# A minibinder for a Lachnospiraceae XRE family transcriptional regulator

The target is an XRE family transcriptional regulator from Lachnospiraceae.

Target sequence: MSSYKKELNDFLREKMRSYRKEHAYSQEHMAEMIRIAPRSYFDQEHGKYGFSALSFVMFLLAFPEEEMMEMLGEIRALLGHTKKDEAARTL

Starting binder: MSEKFEKLSPRQKAFVEALRRVVYELPDFSGEDREKLERLLDKLADYIASLTSEERERIVDAFLELQ

Predicted structure:
């Protein structure tokens, strides 16, 4: 089915959780940052509901452009261009 | 800007426009935030345009299925 949707949601959940922990932010702080209710943020971070397009955009807006572009590159690697090309090289 | 956006499919253009609309309708979304959104949307369009056709189908479809 829509395995790409699931992969994207899993990525966003872990990315937001990691970002929050790296900065020692509370879940309430994260909710304020992306302009959603604290309970909604809690449910999204714990996988009860998928992420909305609004949450996605507001999360991207919280980053400097360089970090935003890095995250988009991670999504590309996860969903699109993750073929075996990388397995053969990195040196 | 409009050059990279013009290369997007109608469905991809609609996605970018829908994001703009949803965020502009937020009651406390100021002019500075709107400028940041427009820069983000330009970069997002550049990103989508840089993808291969296969990547684009996978990634944009995932974006379009967000709740």
């Amino acid at each position: 089915m829509s395995s790409y949707k699931k992969e994207l949601n899993d990525f966003l959940r872990e990315k937001m959780r990691s970002y929050r922990k790296e900065h020692a932010y509370s879940q309430e702080h994260m909710a304020e940052m992306i302009r959603i209710a604290p309970r909604s943020y809690f449910d999204q971070e714990h996988g009860k509901y998928g992420f909305s397009a609004l949450s996605f955009v507001m999360f991207l807006l919280a980053f400097p452009e360089e970090e935003m572009m890095e995250m988009l590159g991670e999504i590309r690697a996860l969903l699109g261009h993750t073929k075996k090309d990388e397995a053969a090289r990195t040196l | 800007m409009s050059e990279k956006f013009e290369k997007l499919s109608p469905r991809q253009k609609a996605f970018v426009e829908a994001l703009r609309r949803v965020v502009y309708e937020l009651p406390d979304f100021s002019g500075e935030d709107r400028e940041k959104l427009e820069r983000l949307l330009d970069k997002l369009a550049d990103y989508i345009a840089s993808l291969t056709s296969e990547e684009r189908e996978r990634i944009v479809d995932a974006f379009l299925e967000l709740q």

All structures and binding outcomes below were computed, and none was measured.

## 1. Y47F, I59F, L66N

This variant ranked about level with the starting design, which remained the running best. In binder helix 3, Phe47 gave up the tyrosine's hydrogen bonds to the backbone of target Leu72 and Arg76, but still lay against both and added Ile75. In helix 4, Phe59 traded the target's Arg76 and Leu79 for Tyr4, Phe56 and Ile75, while Asn66 lost the leucine's hydrophobic contacts. Gains and losses may have cancelled.

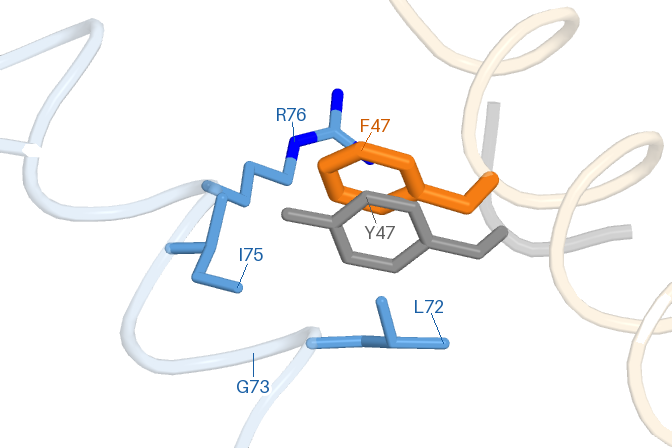
Y47F beside target Leu72, Ile75 and Arg76, with the old side chain gray, the new one orange and target residues blue. The close-ups each come from a single predicted structure, whose polar contacts are dashed; only those that persist from model to model count as bonds in the text.

## 2. K43I, Y47F, I59L

The calculation again showed no clear preference, and the start was kept. Ile43, in binder helix 3, retained target Glu65 but fell short of Met68 and Met69, which the longer lysine had reached. Phe47 stayed against the target's Leu72 and Arg76, and Leu59 held only Leu79. The tyrosine's hydrogen bonds seemed dispensable.

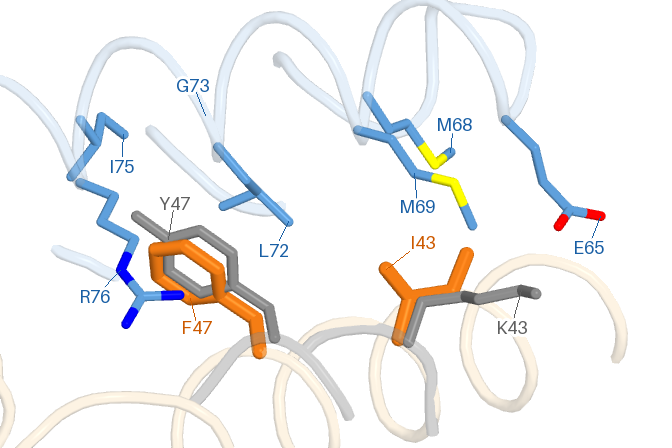
Y47F and K43I near target Glu65, Met68, Met69, Leu72 and Arg76.

## 3. V22Q, K43I, E65D

These changes were predicted to strengthen binding, and the variant became the running best. Gln22, in binder helix 2, largely let go of target Leu54, and Ile43 again met only target Glu65. In helix 4, the shorter Asp65 stayed against target Lys5 and added a backbone hydrogen bond to it. With several contacts lost, the interface offered no clear explanation for the gain.

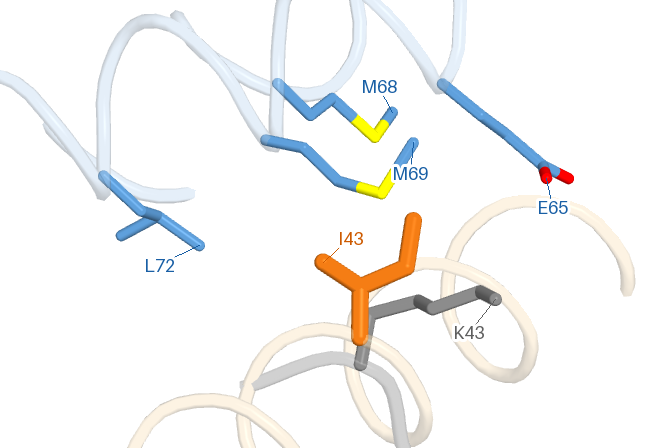
K43I with target Glu65, Met68, Met69 and Leu72.

## 4. Y47F, T52P, A62Y

The variant outperformed the running best in silico and replaced it. In binder helix 4, Ala62 had touched the target's Tyr4 and Leu8. Tyr62 instead stretched along Lys5, Leu8, Asn9 and Leu12 and hydrogen-bonded to Asn9, a ring with a polar tip suiting that mixed surface. Phe47 picked up target Ile75, and the loop residue Pro52 made no lasting contact. Tyr62 was a plausible source of the gain, though this variant did not isolate it.

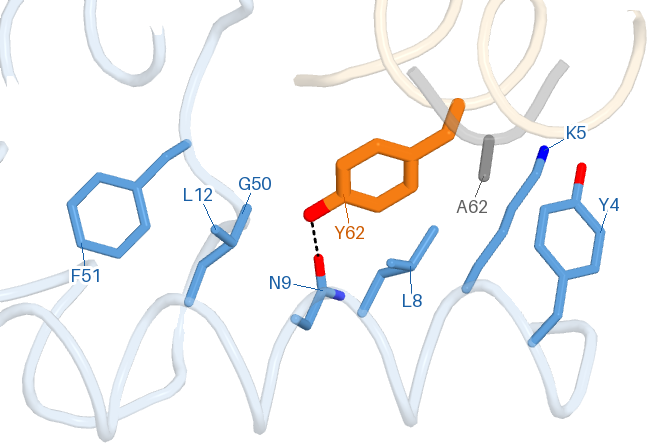
A62Y alongside target Tyr4, Lys5, Leu8, Asn9 and Leu12.

## 5. L37A, Y62V, F63Y

This combination ranked far worse than the running best and was dropped. Val62 reached only the target's Tyr4 and Lys5, losing Leu8, Leu12 and the bond to Asn9. Its neighbor Tyr63 kept target Ala53 and Phe56 and exchanged Ser52 for Leu8. Ala37, in binder helix 3, still met target Leu61, so the clearest loss lay at position 62.

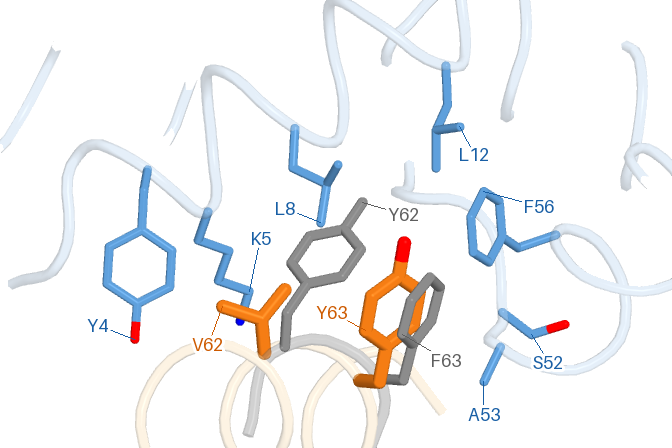
Y62V and F63Y near target Tyr4, Lys5, Leu8, Ala53 and Phe56.

## 6. I43V, F47A, D65S

The calculation strongly disfavored these three smaller side chains. Ala47 left the target's Leu72 and Ile75 and only grazed Arg76. Val43 shifted from target Glu65 toward Leu72, and Ser65 lost the salt bridge that the aspartate had by then formed with target Lys5. Removing a ring from a hydrophobic patch was probably costly, although the changes were not separated.

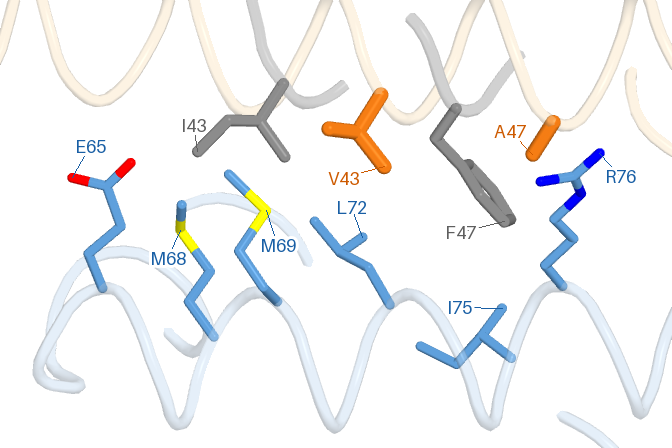
I43V and F47A facing target Glu65, Met69, Leu72, Ile75 and Arg76.

## 7. E55H, F63Y, L66V

Binding was predicted to weaken, so the running best stood. All three changes lay in binder helix 4. His55 kept target Leu79 and added Gly80, but Tyr63 lost target Phe56, and Val66 held Gly50 without Ser52. A looser fit around that target loop and the following helix may have been responsible.

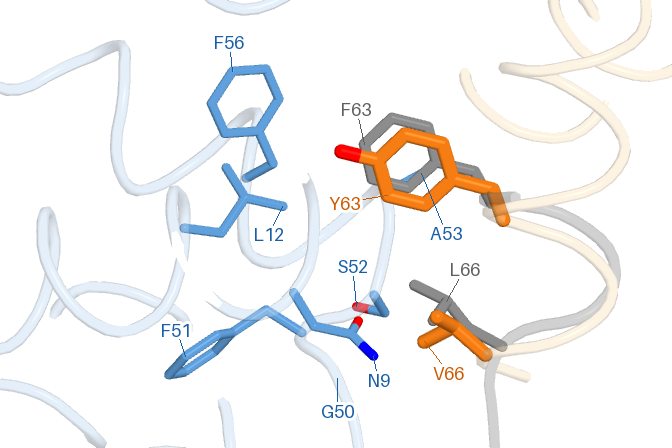
F63Y and L66V near target Gly50, Ser52, Ala53 and Phe56.

## 8. L66N

This single change ranked better and was carried into the running best. Near the binder's C-terminus, Leu66 had rested against the target's Gly50 and Ser52. Asn66 met Gly50 and Phe51, and binder Tyr62 gained a hydrogen bond to the Phe51 backbone. A small amide plausibly suited the polar backbone of this loop. The benefit may have depended on its surroundings, since Asn66 had found no stable partner in variant 1, which lacked Tyr62.

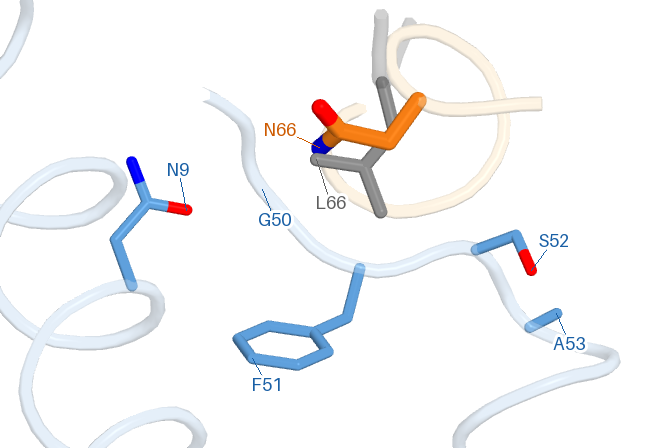
L66N beside target Gly50, Phe51 and Ser52.

## 9. L51W

Tryptophan underperformed by a wide margin in silico. Leu51, in the loop between binder helices 3 and 4, had touched the target's Arg76 and Leu79. Trp51 left Leu79 for Leu72 and Ile75, the patch already covered by binder Phe47. Farther away, binder Leu19 lost target Val57 and binder Val23 lost target Met58, suggesting that the bulky ring altered how the whole binder sat.

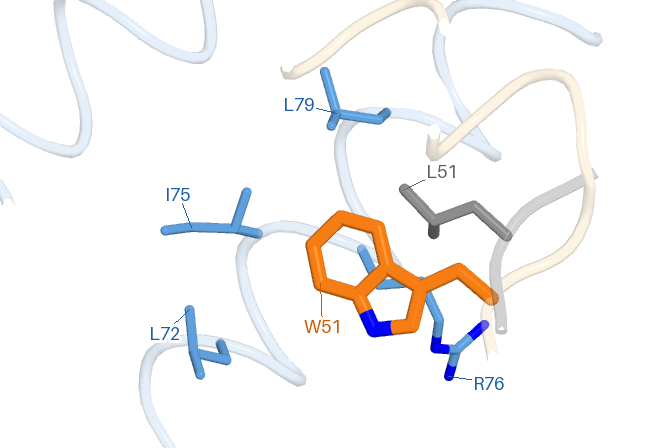
L51W among target Leu72, Ile75, Arg76 and Leu79.

## 10. L19F, F47M, F63Y

This variant ranked far below the running best. The model could not place it reliably on the target, so there were no new contacts to interpret. The changes hit three separate hydrophobic anchors: binder Leu19 in helix 2 had covered target Ala53, Leu54 and Val57, while Phe47 had sat on target Leu72 and Ile75, and Phe63 on Ala53 and Phe56. None could be blamed individually.

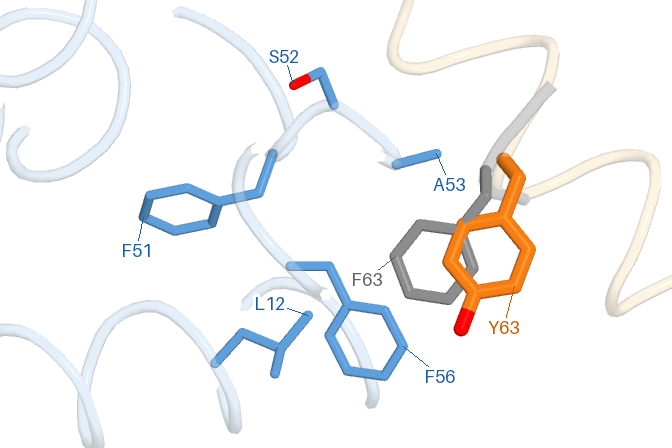
F63Y with target Ser52, Ala53 and Phe56.

## 11. D28Y, F47M, Y62V

The prediction was for much weaker binding. In the loop after binder helix 2, neutral Tyr28 gave up the aspartate's salt bridge to target Arg35. Met47 preserved the phenylalanine's partners, but Val62 retained only target Lys5. Binder Asn66 took up hydrogen bonds to target Asn9 and Phe51, which apparently did not make up for the losses.

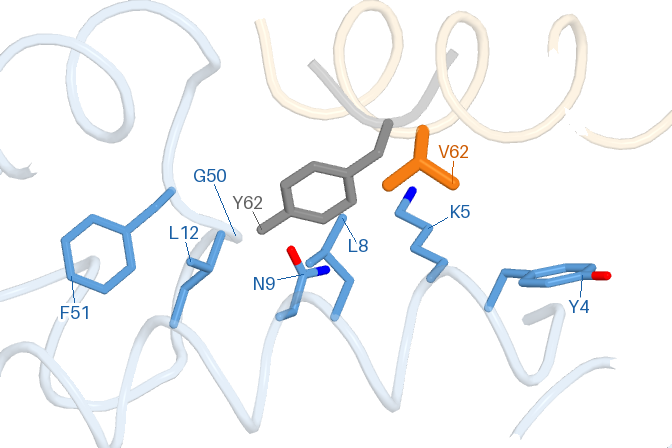
Y62V near target Lys5, Leu8, Asn9, Leu12 and Phe51.

## 12. D65G

The ranking hardly moved, and the running best kept its aspartate. Gly65 lost the salt bridge to target Lys5, while binder Asn66 gained a hydrogen bond to the backbone of target Phe51. Either the charge pair contributed little, as is common at the rim of an interface, or the new bond offset it.

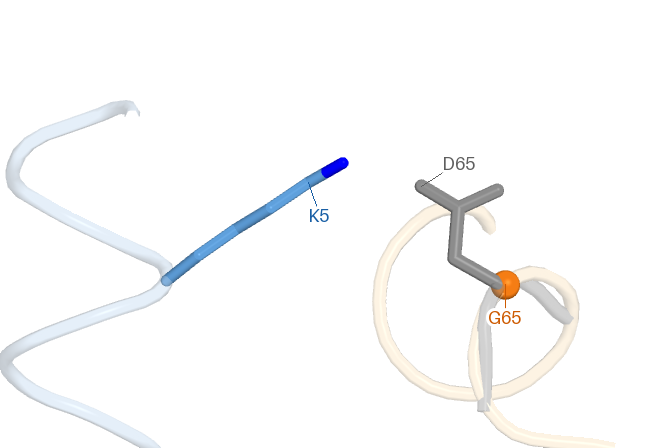
D65G opposite target Lys5.

## 13. F47Y, Y62A, D65E

Restoring these three starting residues was heavily disfavored by the calculation. Ala62 merely brushed the target's Lys5 and Leu8. Tyr47 hydrogen-bonded to the backbone of target Arg76 but lost Leu72 and Ile75, and Glu65 touched target Lys5 without a salt bridge. Earlier changes between tyrosine and phenylalanine at 47, and the loss of charge at 65, had looked tolerable, making position 62 the likeliest cause.

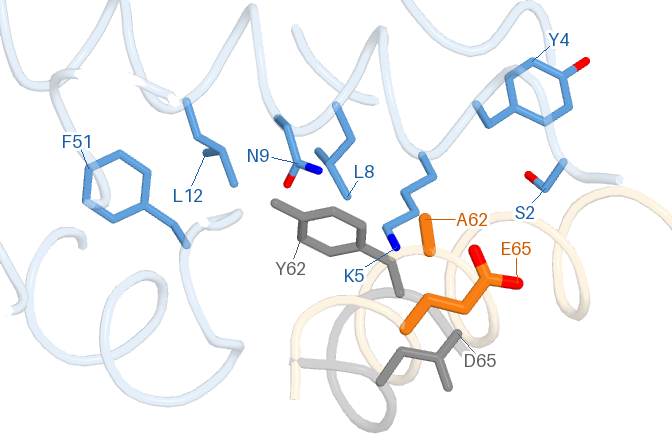
Y62A and D65E near target Lys5, Leu8, Asn9 and Leu12.

## 14. L51S, R58V, F63Y

The variant ranked much worse. Ser51 hydrogen-bonded to target Arg76 but gave up the nonpolar contact with Leu79. Val58, in binder helix 4, stayed beside target Tyr4 but could not replace the arginine's salt bridge to Glu86, and Tyr63 lost target Ser52. Every variant containing Tyr63 had underperformed, though always in company with other changes.

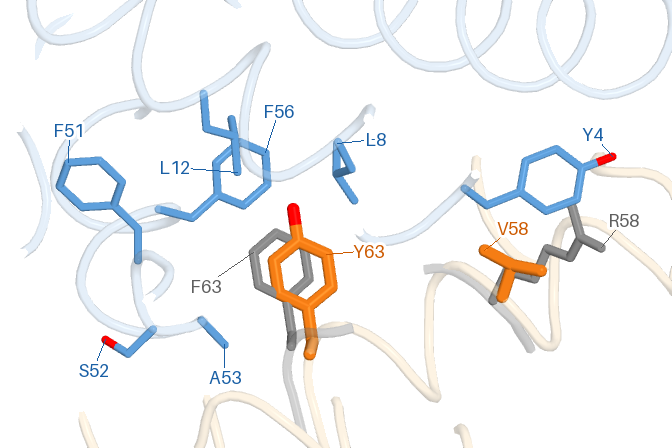
F63Y and R58V near target Tyr4, Ser52, Ala53 and Phe56.

## 15. L19V, L37N, L44M

These changes were predicted to weaken binding sharply. Val19 kept target Ala53 but lost Leu54 and Val57. In binder helix 3, Asn37 stayed marginal to the interface, while Met44 reached across the target's Val57, Leu60, Leu61 and Met68. Binder Lys36 meanwhile lost its hold on target Leu61. The methionine's added reach did not rescue the design, perhaps because it displaced existing contacts or the other changes disturbed the binder's core.

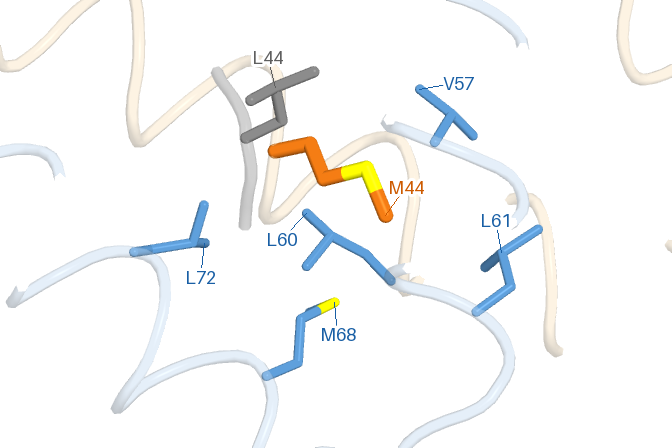
L44M facing target Val57, Leu60, Leu61, Met68 and Leu72.

## 16. K36F

Phenylalanine here underperformed the running best in silico. Lys36, in binder helix 3, had laid its carbon chain against the target's Leu61 and Met68 and hydrogen-bonded to the backbone of Leu61 and Phe63. Phe36 kept only the nonpolar contact with Leu61. The lysine's amine probably satisfied carbonyls exposed at the end of that target helix, which a phenyl ring could not do.

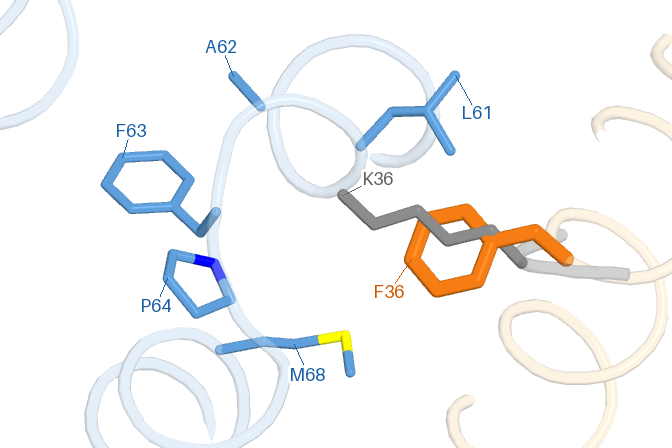
K36F beside target Leu61, Phe63 and Met68.

## 17. Y62V

On its own, this change ranked far worse and was rejected. Val62 still touched the target's Lys5 and Leu8, but lost Leu12 and the hydrogen bonds to Asn9 and the Phe51 backbone. The short side chain apparently could not bridge the target helix and loop. This isolated the importance of binder Tyr62 and could account for much of the decline in variants 5 and 11.

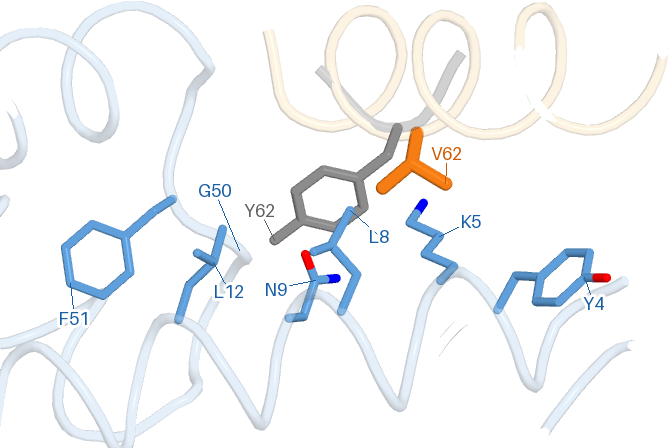
Y62V with target Lys5, Leu8, Asn9, Leu12 and Phe51.

## The final design and what the target wants

The best design was variant 8, carrying V22Q, K43I, Y47F, T52P, A62Y, E65D and L66N. It ranked far better than the start, and its interface was predicted with confidence.

Final binder: MSEKFEKLSPRQKAFVEALRRQVYELPDFSGEDREKLERLLDILADFIASLPSEERERIVDYFLDNQ

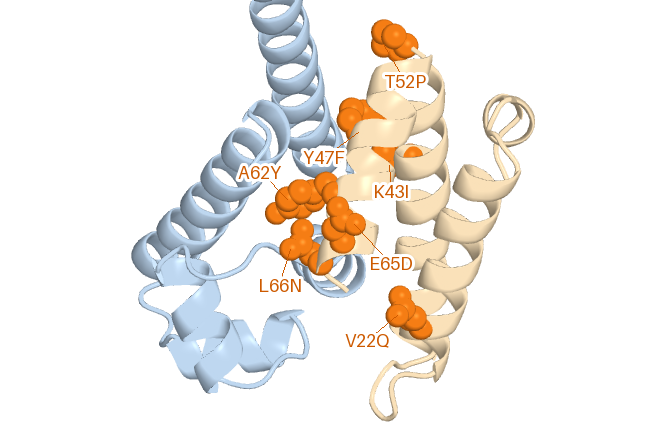
The final complex, with the target pale blue, the binder pale orange and side chains that differ from the start as orange spheres.

The predictions favored a broad hydrophobic face. Binder Phe15, Leu19, Val23, Leu26, Leu40 and Phe63 covered the target helix running from Ala53 to Leu61, while binder Phe47 and Leu51 covered target Leu72, Ile75, Arg76 and Leu79. Support for most of these came from contacts or combined changes.

Single changes gave firmer evidence. The calculation favored tyrosine at binder position 62, long enough to span target Leu8 and Leu12 while bonding to Asn9 and Phe51. It also favored a small polar amide at 66, lysine at 36 to meet the target's backbone carbonyls, and a moderately sized leucine at 51. The salt bridge from binder Asp65 appeared optional, while those from binder Asp28, Arg39 and Arg58 to target Arg35, Glu65 and Glu86 were never tested alone.

The predictions argued against a small residue at binder position 62, tryptophan at 51 and phenylalanine at 36. Less certainly, they also disfavored Tyr63, shrinking Phe47 and replacing Leu19.